The target is a SinR family protein from Acinetobacter.

Target sequence: MANYLISYDLIGDKDYEKLFEAIKSIANGYSRPLKSVWIIGHKGEASDIVNALSRYIDNNDKLFVTLVTKDTSWTKTLKDSTREWLKKYIWL

Starting nanobody, numbered sequentially along the chain: EVQLVESGGGLVQPGGSLRLSCAASRFTFSSYNMYWVRQAPGKGLEWVSEIFAGSNLTKYPDSVKGRFTISRDNAKNTLYLQMNSLRPEDTAVYYCAANDPDIGPPYYGGFFDYRGQGTLVTVSS

Predicted starting complex, target first:
């Protein structure tokens, strides 16, 4: 079990609700600190996450996934629930 | 103050059914991810079901998948758990819980913004 950052560039104003549902579905715990950034717990590798999510984006969309370590930091302007989640599951 | 009040627990025989309800008040129910979790005697909390705000996407662990169904009625601020084909190992206190939609706990985490007092379900001959 490791923590991964998922980031994307989605073209236009398309409704990507199915992508967001897929992220939540594969996650063992998740947080969405920024509009285009998620942090999830996942048993597999980063490539497994990319493969699982690829069917929910088109050829022009960009998807990037990388491992997250406890050396992670954020501004205090993040939502309280997100900051509490990060403290509990990323720093500890 | 936020309130989550569970009801519908009781004694039932193996193979039976129960429907749990959770009445929510004093927060915007429709905006929250909702959960059922349970605690068997002498055990930790076990995540039993999740229903996401807005989309009605649901998740279940293998231990209850196919037997339990989570649902919500946002107009009535009520969360439900339909439990079918009950087994003795389903005996536990069942809690209703809620989180902000931008977070979800891991399977083994107990991170919830709000949690109710619980309702006891006993499955026994």
């Amino acid at each position: 079990m490791a923590n991964y950052l998922i980031s994307y560039d989605l073209i236009g104003d398309k409704d990507y609700e199915k992508l967001f549902e897929a992220i939540k579905s594969i996650a063992n715990g998740y947080s969405r600190p920024l509009k285009s950034v998620w942090i999830i717990g996942h048993k597999g590798e980063a490539s497994d996450i990319v493969n699982a999510l690829s069917r929910y984006i088109d050829n022009n969309d960009k998807l990037f996934v990388t491992l997250v370590t406890k050396d992670t930091s954020w501004t205090k302007t993040l939502k309280d629930s997100t900051r509490e989640w990060l403290k509990k599951y990323i720093w500890l | 103050e936020v309130q989550l009040v569970e009801s519908g627990g009781g004694l039932v025989q193996p193979g039976g059914s129960l429907r749990l309800s959770c009445a929510a008040s004093r927060f915007t129910f429709s905006s929250y991810n909702m959960y059922w979790v349970r605690q068997a005697p002498g055990k930790g909390l076990e995540w039993v079901s999740e229903i996401f705000a807005g989309s009605n996407l649901t998740k279940y662990p293998d231990s209850v998948k196919g037997r339990f169904t989570i649902s919500r009625d946002n107009a009535k601020n009520t969360l439900y758990l339909q439990m079918n084909s009950l087994r003795p190992e389903d005996t536990a206190v069942y809690y209703c819980a809620a989180n902000d939609p931008d977070i979800g706990p891991p399977y083994y985490g107990g991170f919830f913004d709000y949690r109710g007092q619980g309702t006891l379900v006993t499955v026994s001959s």

All structures and binding changes here are computed predictions, unconfirmed by measurement.

## Design 1: proline 101 to tyrosine

The variant with proline 101 changed to tyrosine probably binds less strongly. In the binder's CDR3 loop, Pro101 hydrogen-bonds through its backbone to target Tyr30. The variant cannot be placed reliably on the target, so trouble fitting the large ring is only a guess. The starting nanobody remains the working design.

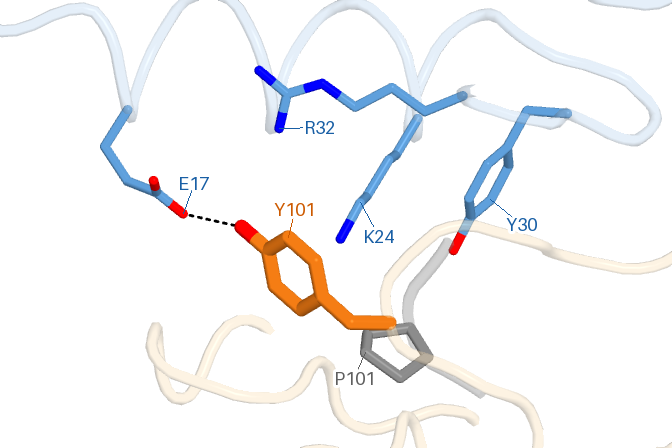
Proline 101 to tyrosine, old side chain gray and new orange, with target Glu17, Lys24, Tyr30 and Arg32 in blue. Throughout, dashed lines are the polar contacts of just the one model drawn; the text goes by what most predictions agree on, which may be fewer bonds.

## Design 2: glycine 104 to tyrosine

With glycine 104 changed to tyrosine, predicted binding deteriorates sharply. Gly104, in CDR3, pairs backbone to backbone with target Tyr30, and its backbone also bonds to target Trp85. No dependable pose emerges for the variant; such closely paired chains may leave little room for an aromatic ring.

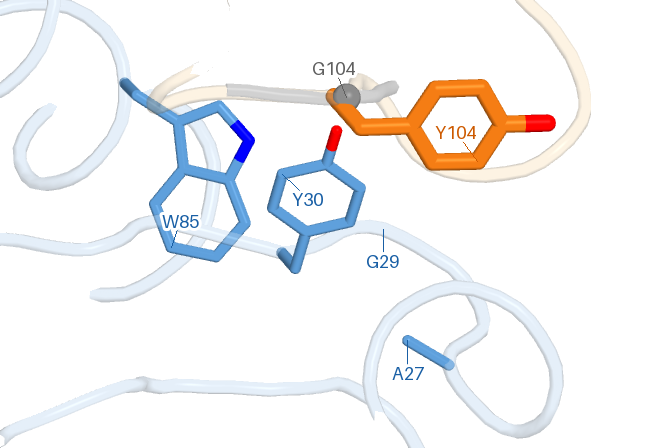
Glycine 104 to tyrosine, with target Ala27, Gly29, Tyr30 and Trp85.

## Design 3: leucine 57 to lysine

Changing leucine 57 to lysine lowers the predicted affinity. Leu57, in CDR2, rests against Glu21 on a target helix. Lysine could in principle pair with that acid, but it only grazes it, and binder Phe52 loses contact with target Tyr30. Nearby opposite charges do not guarantee a salt bridge.

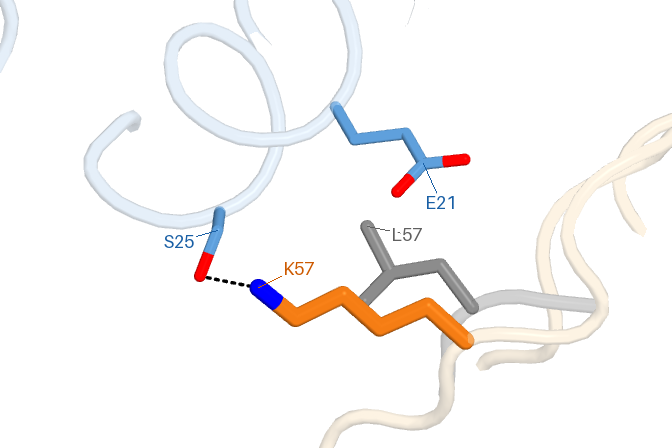
Leucine 57 to lysine, with target Glu21 and Ser25.

## Design 4: isoleucine 103 to phenylalanine

The isoleucine 103 to phenylalanine variant is expected to bind far less strongly. Ile103, in CDR3, nestles against target Ser31, Ser81 and Trp85, while its backbone bonds to target Tyr30. The variant's placement is uncertain. Both side chains are hydrophobic, which suggests that size and shape matter here.

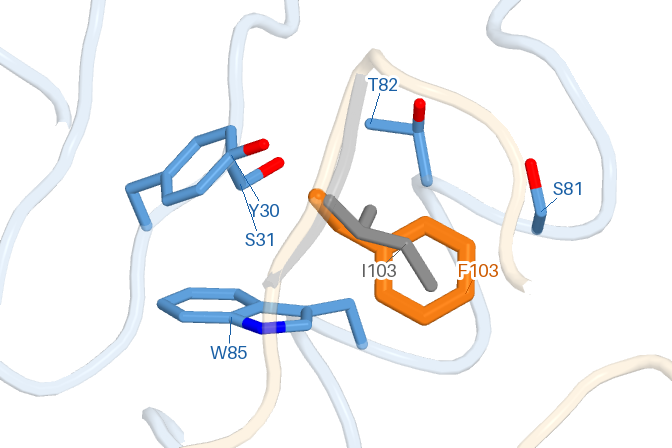
Isoleucine 103 to phenylalanine, with target Ser31, Ser81 and Trp85.

## Design 5: aspartate 102 to threonine

With aspartate 102 changed to threonine, modelled binding deteriorates greatly. Asp102, in CDR3, forms a salt bridge with target Lys79 and a backbone hydrogen bond with target Arg32. Neutral threonine cannot supply that charge pairing, a plausible cause, although the variant has no trustworthy pose to inspect.

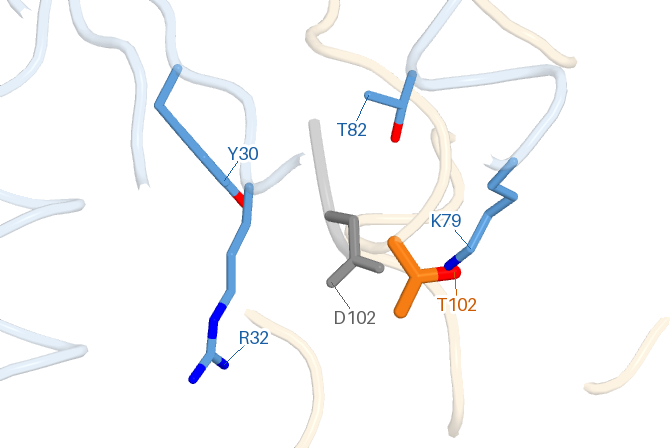
Aspartate 102 to threonine, overlaid on the earlier design's pose, with target Tyr30, Arg32, Lys79 and Thr82.

## Design 6: lysine 59 to tryptophan

Changing lysine 59 to tryptophan makes the computed affinity fall. Lys59, in CDR2, hydrogen-bonds to the backbone of target Lys24 and Ala27 and lies against Ser25. Its flexible, amine-tipped chain suits backbone oxygens near a helix end. Tryptophan probably cannot reproduce this, though how the variant sits is unresolved.

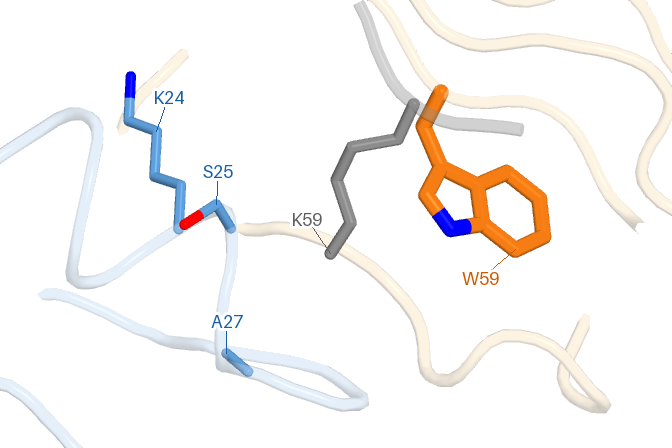
Lysine 59 to tryptophan, with target Lys24, Ser25 and Ala27.

## Design 7: proline 106 to histidine

The proline 106 to histidine variant is predicted to bind less strongly. Pro106, in CDR3, fits against target Asn28, Gly29 and Tyr89. Histidine is larger, more polar and less constraining to the backbone. Any of these could matter, and without a reliable pose they cannot be separated.

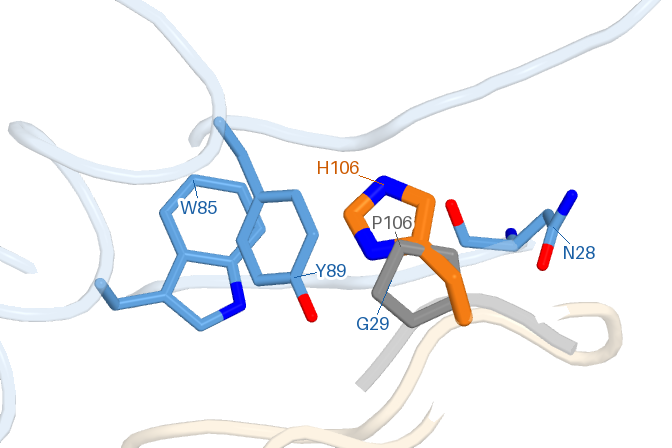
Proline 106 to histidine, with target Asn28, Gly29, Trp85 and Tyr89.

## Design 8: glycine 110 to lysine

With glycine 110 changed to lysine, predicted binding stays about the same. Gly110, in CDR3, only brushes target Lys88 and Tyr89. Lys110 gains a backbone hydrogen bond to that tyrosine, but the extra contact brings no clear benefit, and the change is not kept.

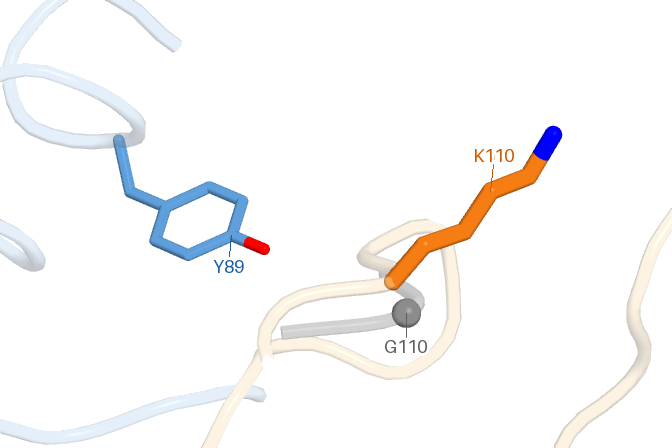
Glycine 110 to lysine, with target Tyr89.

## Design 9: proline 101 to alanine

Changing proline 101 to alanine raises the predicted affinity. Both residues make the same backbone hydrogen bond to target Tyr30, so that contact does not explain the gain. Removing proline's ring may let CDR3 settle more comfortably. Ala101 enters the working design.

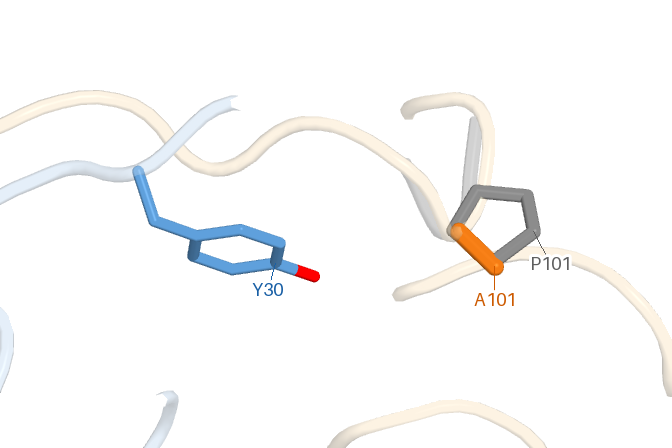
Proline 101 to alanine, with target Tyr30.

## Design 10: leucine 57 to isoleucine

The leucine 57 to isoleucine variant is expected to bind less strongly. In the working design, Leu57 now lies against target Lys24 and Ser25; isoleucine contacts Glu21 instead. Binder Phe52 loses target Tyr30, and binder Lys59 loses its bonds to the backbone of target Ser25 and Ala27. Branching closer to the backbone seems enough to unsettle neighbouring CDR2 contacts.

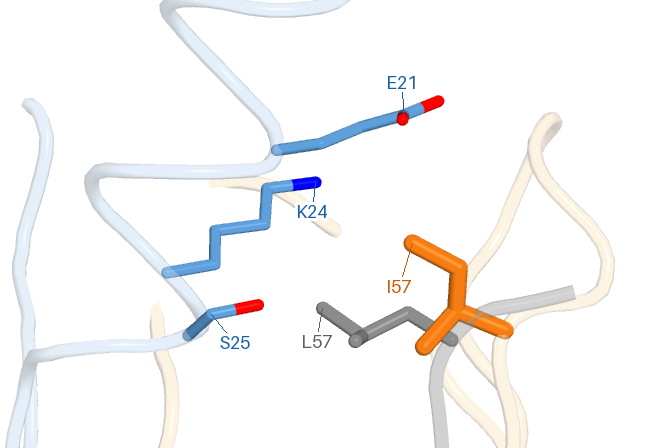
Leucine 57 to isoleucine, with target Glu21, Lys24 and Ser25.

## Design 11: aspartate 102 to glutamate

With aspartate 102 changed to glutamate, computed binding deteriorates. Glu102 keeps the backbone bond with target Arg32 but loses both the packing against it and the salt bridge to target Lys79. The charge is unchanged, so the extra methylene probably misplaces the carboxylate.

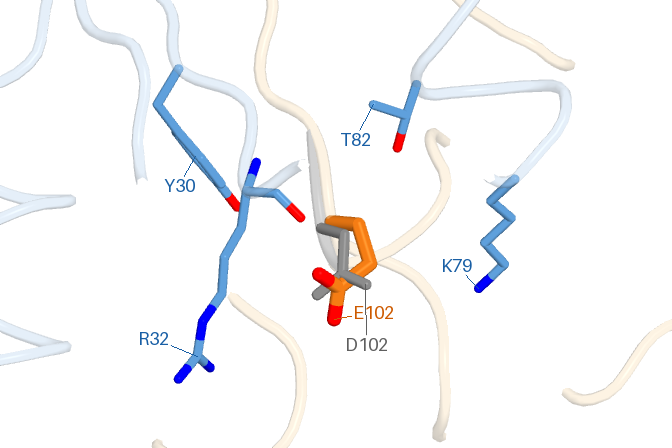
Aspartate 102 to glutamate, with target Tyr30, Arg32, Lys79 and Thr82.

## Design 12: glycine 104 to serine

Changing glycine 104 to serine makes the predicted affinity rise greatly. Serine preserves the backbone bonds to target Tyr30 and Trp85 and adds packing against Tyr30, although binder Ile103 loses its own backbone bond to that residue. A small side chain apparently fills space that could not accommodate tyrosine. Ser104 joins Ala101 in the working design.

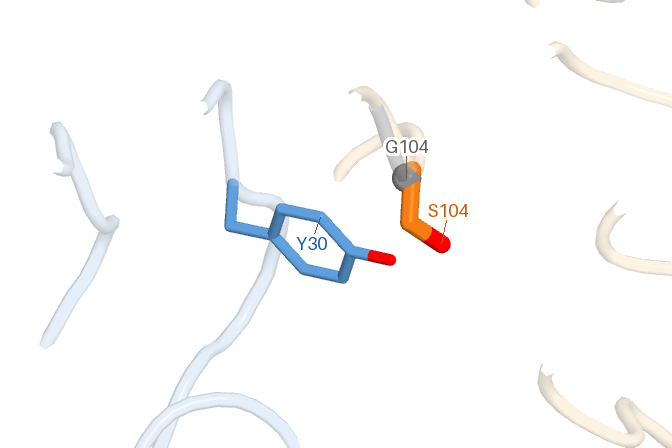
Glycine 104 to serine, with target Tyr30.

## Design 13: serine 104 to arginine

The serine 104 to arginine variant is predicted to bind far less strongly. Arginine retains serine's contacts with target Tyr30 and Trp85, and the losses appear in CDR2. Binder Leu57 parts from target Lys24, and binder Lys59 no longer bonds to the backbone of target Lys24 and Ala27. Accommodating the long side chain may shift the binder away from the helix.

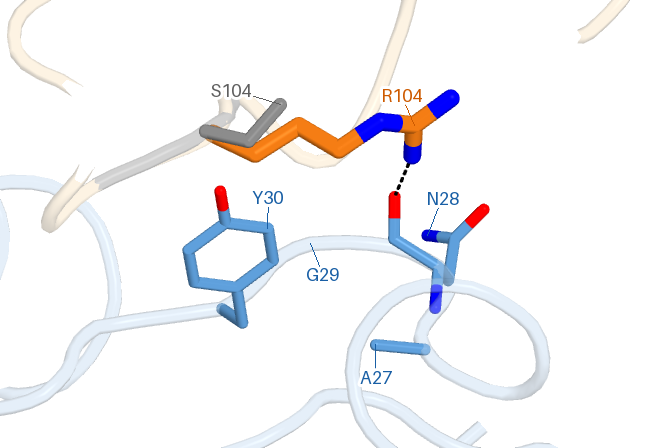
Serine 104 to arginine, with target Ala27, Asn28, Gly29 and Tyr30.

## Design 14: proline 105 to leucine

With proline 105 changed to leucine, modelled binding deteriorates. Either residue touches target Tyr89. Further along CDR3, however, Tyr107 loses its backbone bond and packing with target Asn28, and Tyr108 loses contact with target Tyr89. Proline's rigidity probably helps position these neighbours.

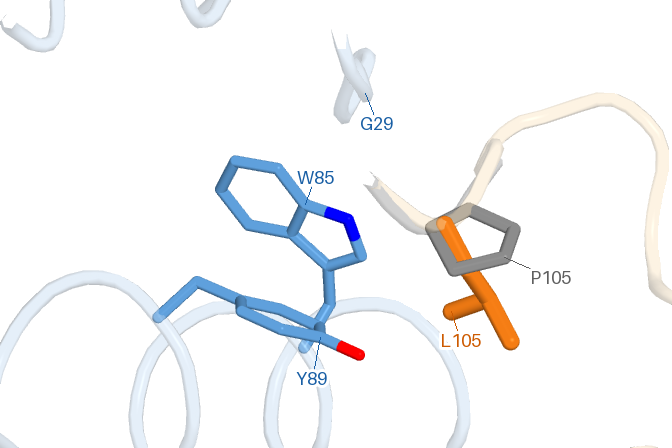
Proline 105 to leucine, with target Gly29, Trp85 and Tyr89.

## Design 15: alanine 101 to leucine

Changing alanine 101 to leucine leaves the predicted affinity roughly steady. The backbone bond to target Tyr30 persists, and the larger side chain adds no contact. This position seems to work through its backbone, tolerating leucine although tyrosine fared poorly. Ala101 stays.

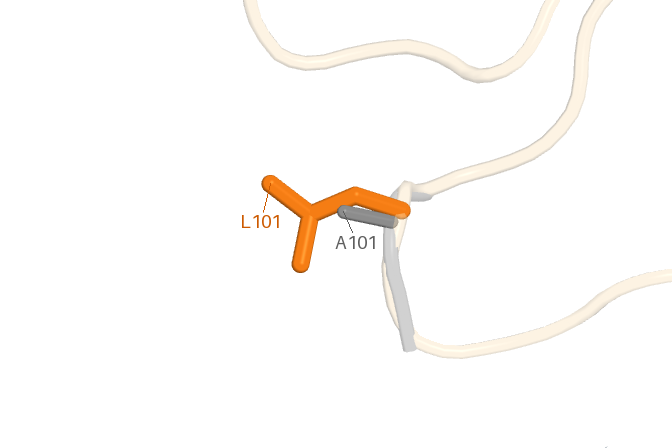
Alanine 101 to leucine, with no target residue near enough to draw.

## Design 16: tyrosine 108 to aspartate

The tyrosine 108 to aspartate variant is expected to bind more strongly. Tyr108, in CDR3, leans on target Tyr89, whereas aspartate makes no lasting target contact. Its neighbour Tyr107 gains a hydrogen bond to the backbone of target Ala27, so the benefit may come indirectly from a better-seated loop. Asp108 is carried forward.

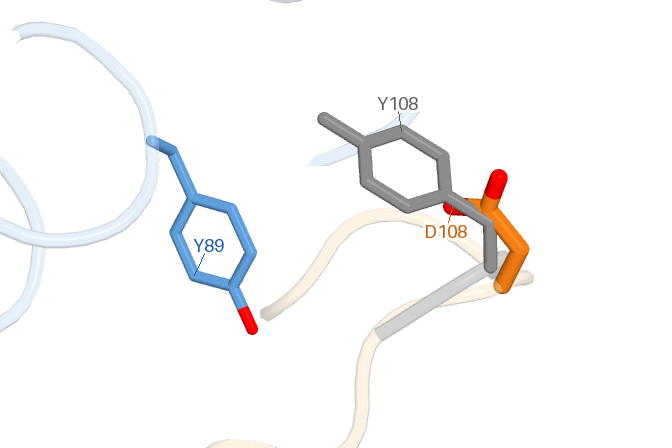
Tyrosine 108 to aspartate, with target Tyr89.

## Design 17: leucine 57 to arginine

With leucine 57 changed to arginine, predicted binding deteriorates sharply. Leucine's packing against target Lys24 and Ser25 gives way to glancing contact with Glu21 and Ser25. Binder Phe52 loses target Tyr30, and binder Tyr107 loses its bond to target Ala27. As with lysine, a long charged chain seems a poor substitute for leucine's fit.

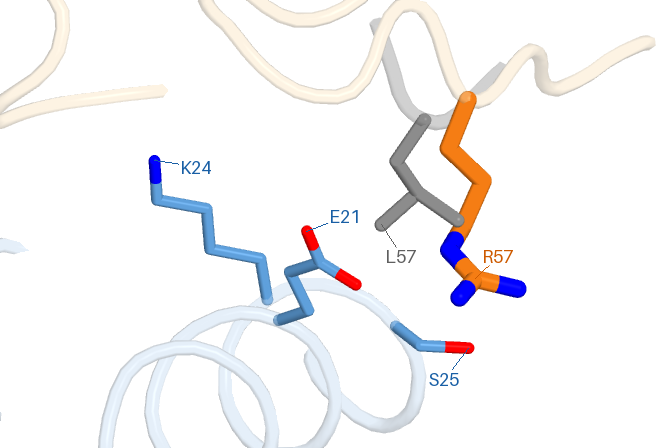
Leucine 57 to arginine, with target Glu21, Lys24 and Ser25.

## What this target wants

The best design combines proline 101 to alanine, glycine 104 to serine and tyrosine 108 to aspartate. It is predicted to bind far better than the start, with a confidently modelled interface.

Final sequence: EVQLVESGGGLVQPGGSLRLSCAASRFTFSSYNMYWVRQAPGKGLEWVSEIFAGSNLTKYPDSVKGRFTISRDNAKNTLYLQMNSLRPEDTAVYYCAANDADISPPYDGGFFDYRGQGTLVTVSS

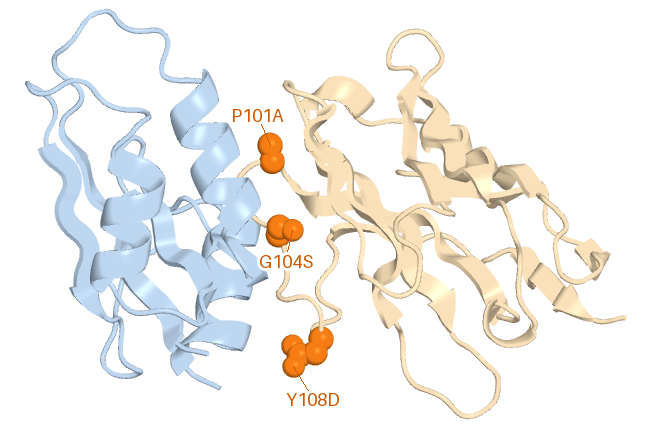
The final complex, target pale blue and binder pale orange, with side chains that differ from the start as orange spheres.

The predictions favor a CDR3 whose backbone pairs with target Tyr30 and Arg32, supported by closely fitted side chains. On the binder, that means aspartate at 102 to meet target Lys79, isoleucine at 103 against target Ser31, Ser81 and Trp85, and a small serine at 104 against target Tyr30. Alanine or leucine suits 101, prolines suit 105 and 106, and aspartate is preferred to tyrosine at 108. Binder Asn33, Phe52, Tyr107 and Phe111 also contribute contacts, though no alternatives were tried.

In CDR2, the predictions favor leucine at 57 against target Lys24 and Ser25, and lysine at 59 to bond with the nearby target backbone. They disfavor aromatic replacements at binder positions 59, 101, 103, 104 and 106, arginine at 104, a neutral or longer side chain at 102, and positive charge or altered branching at 57.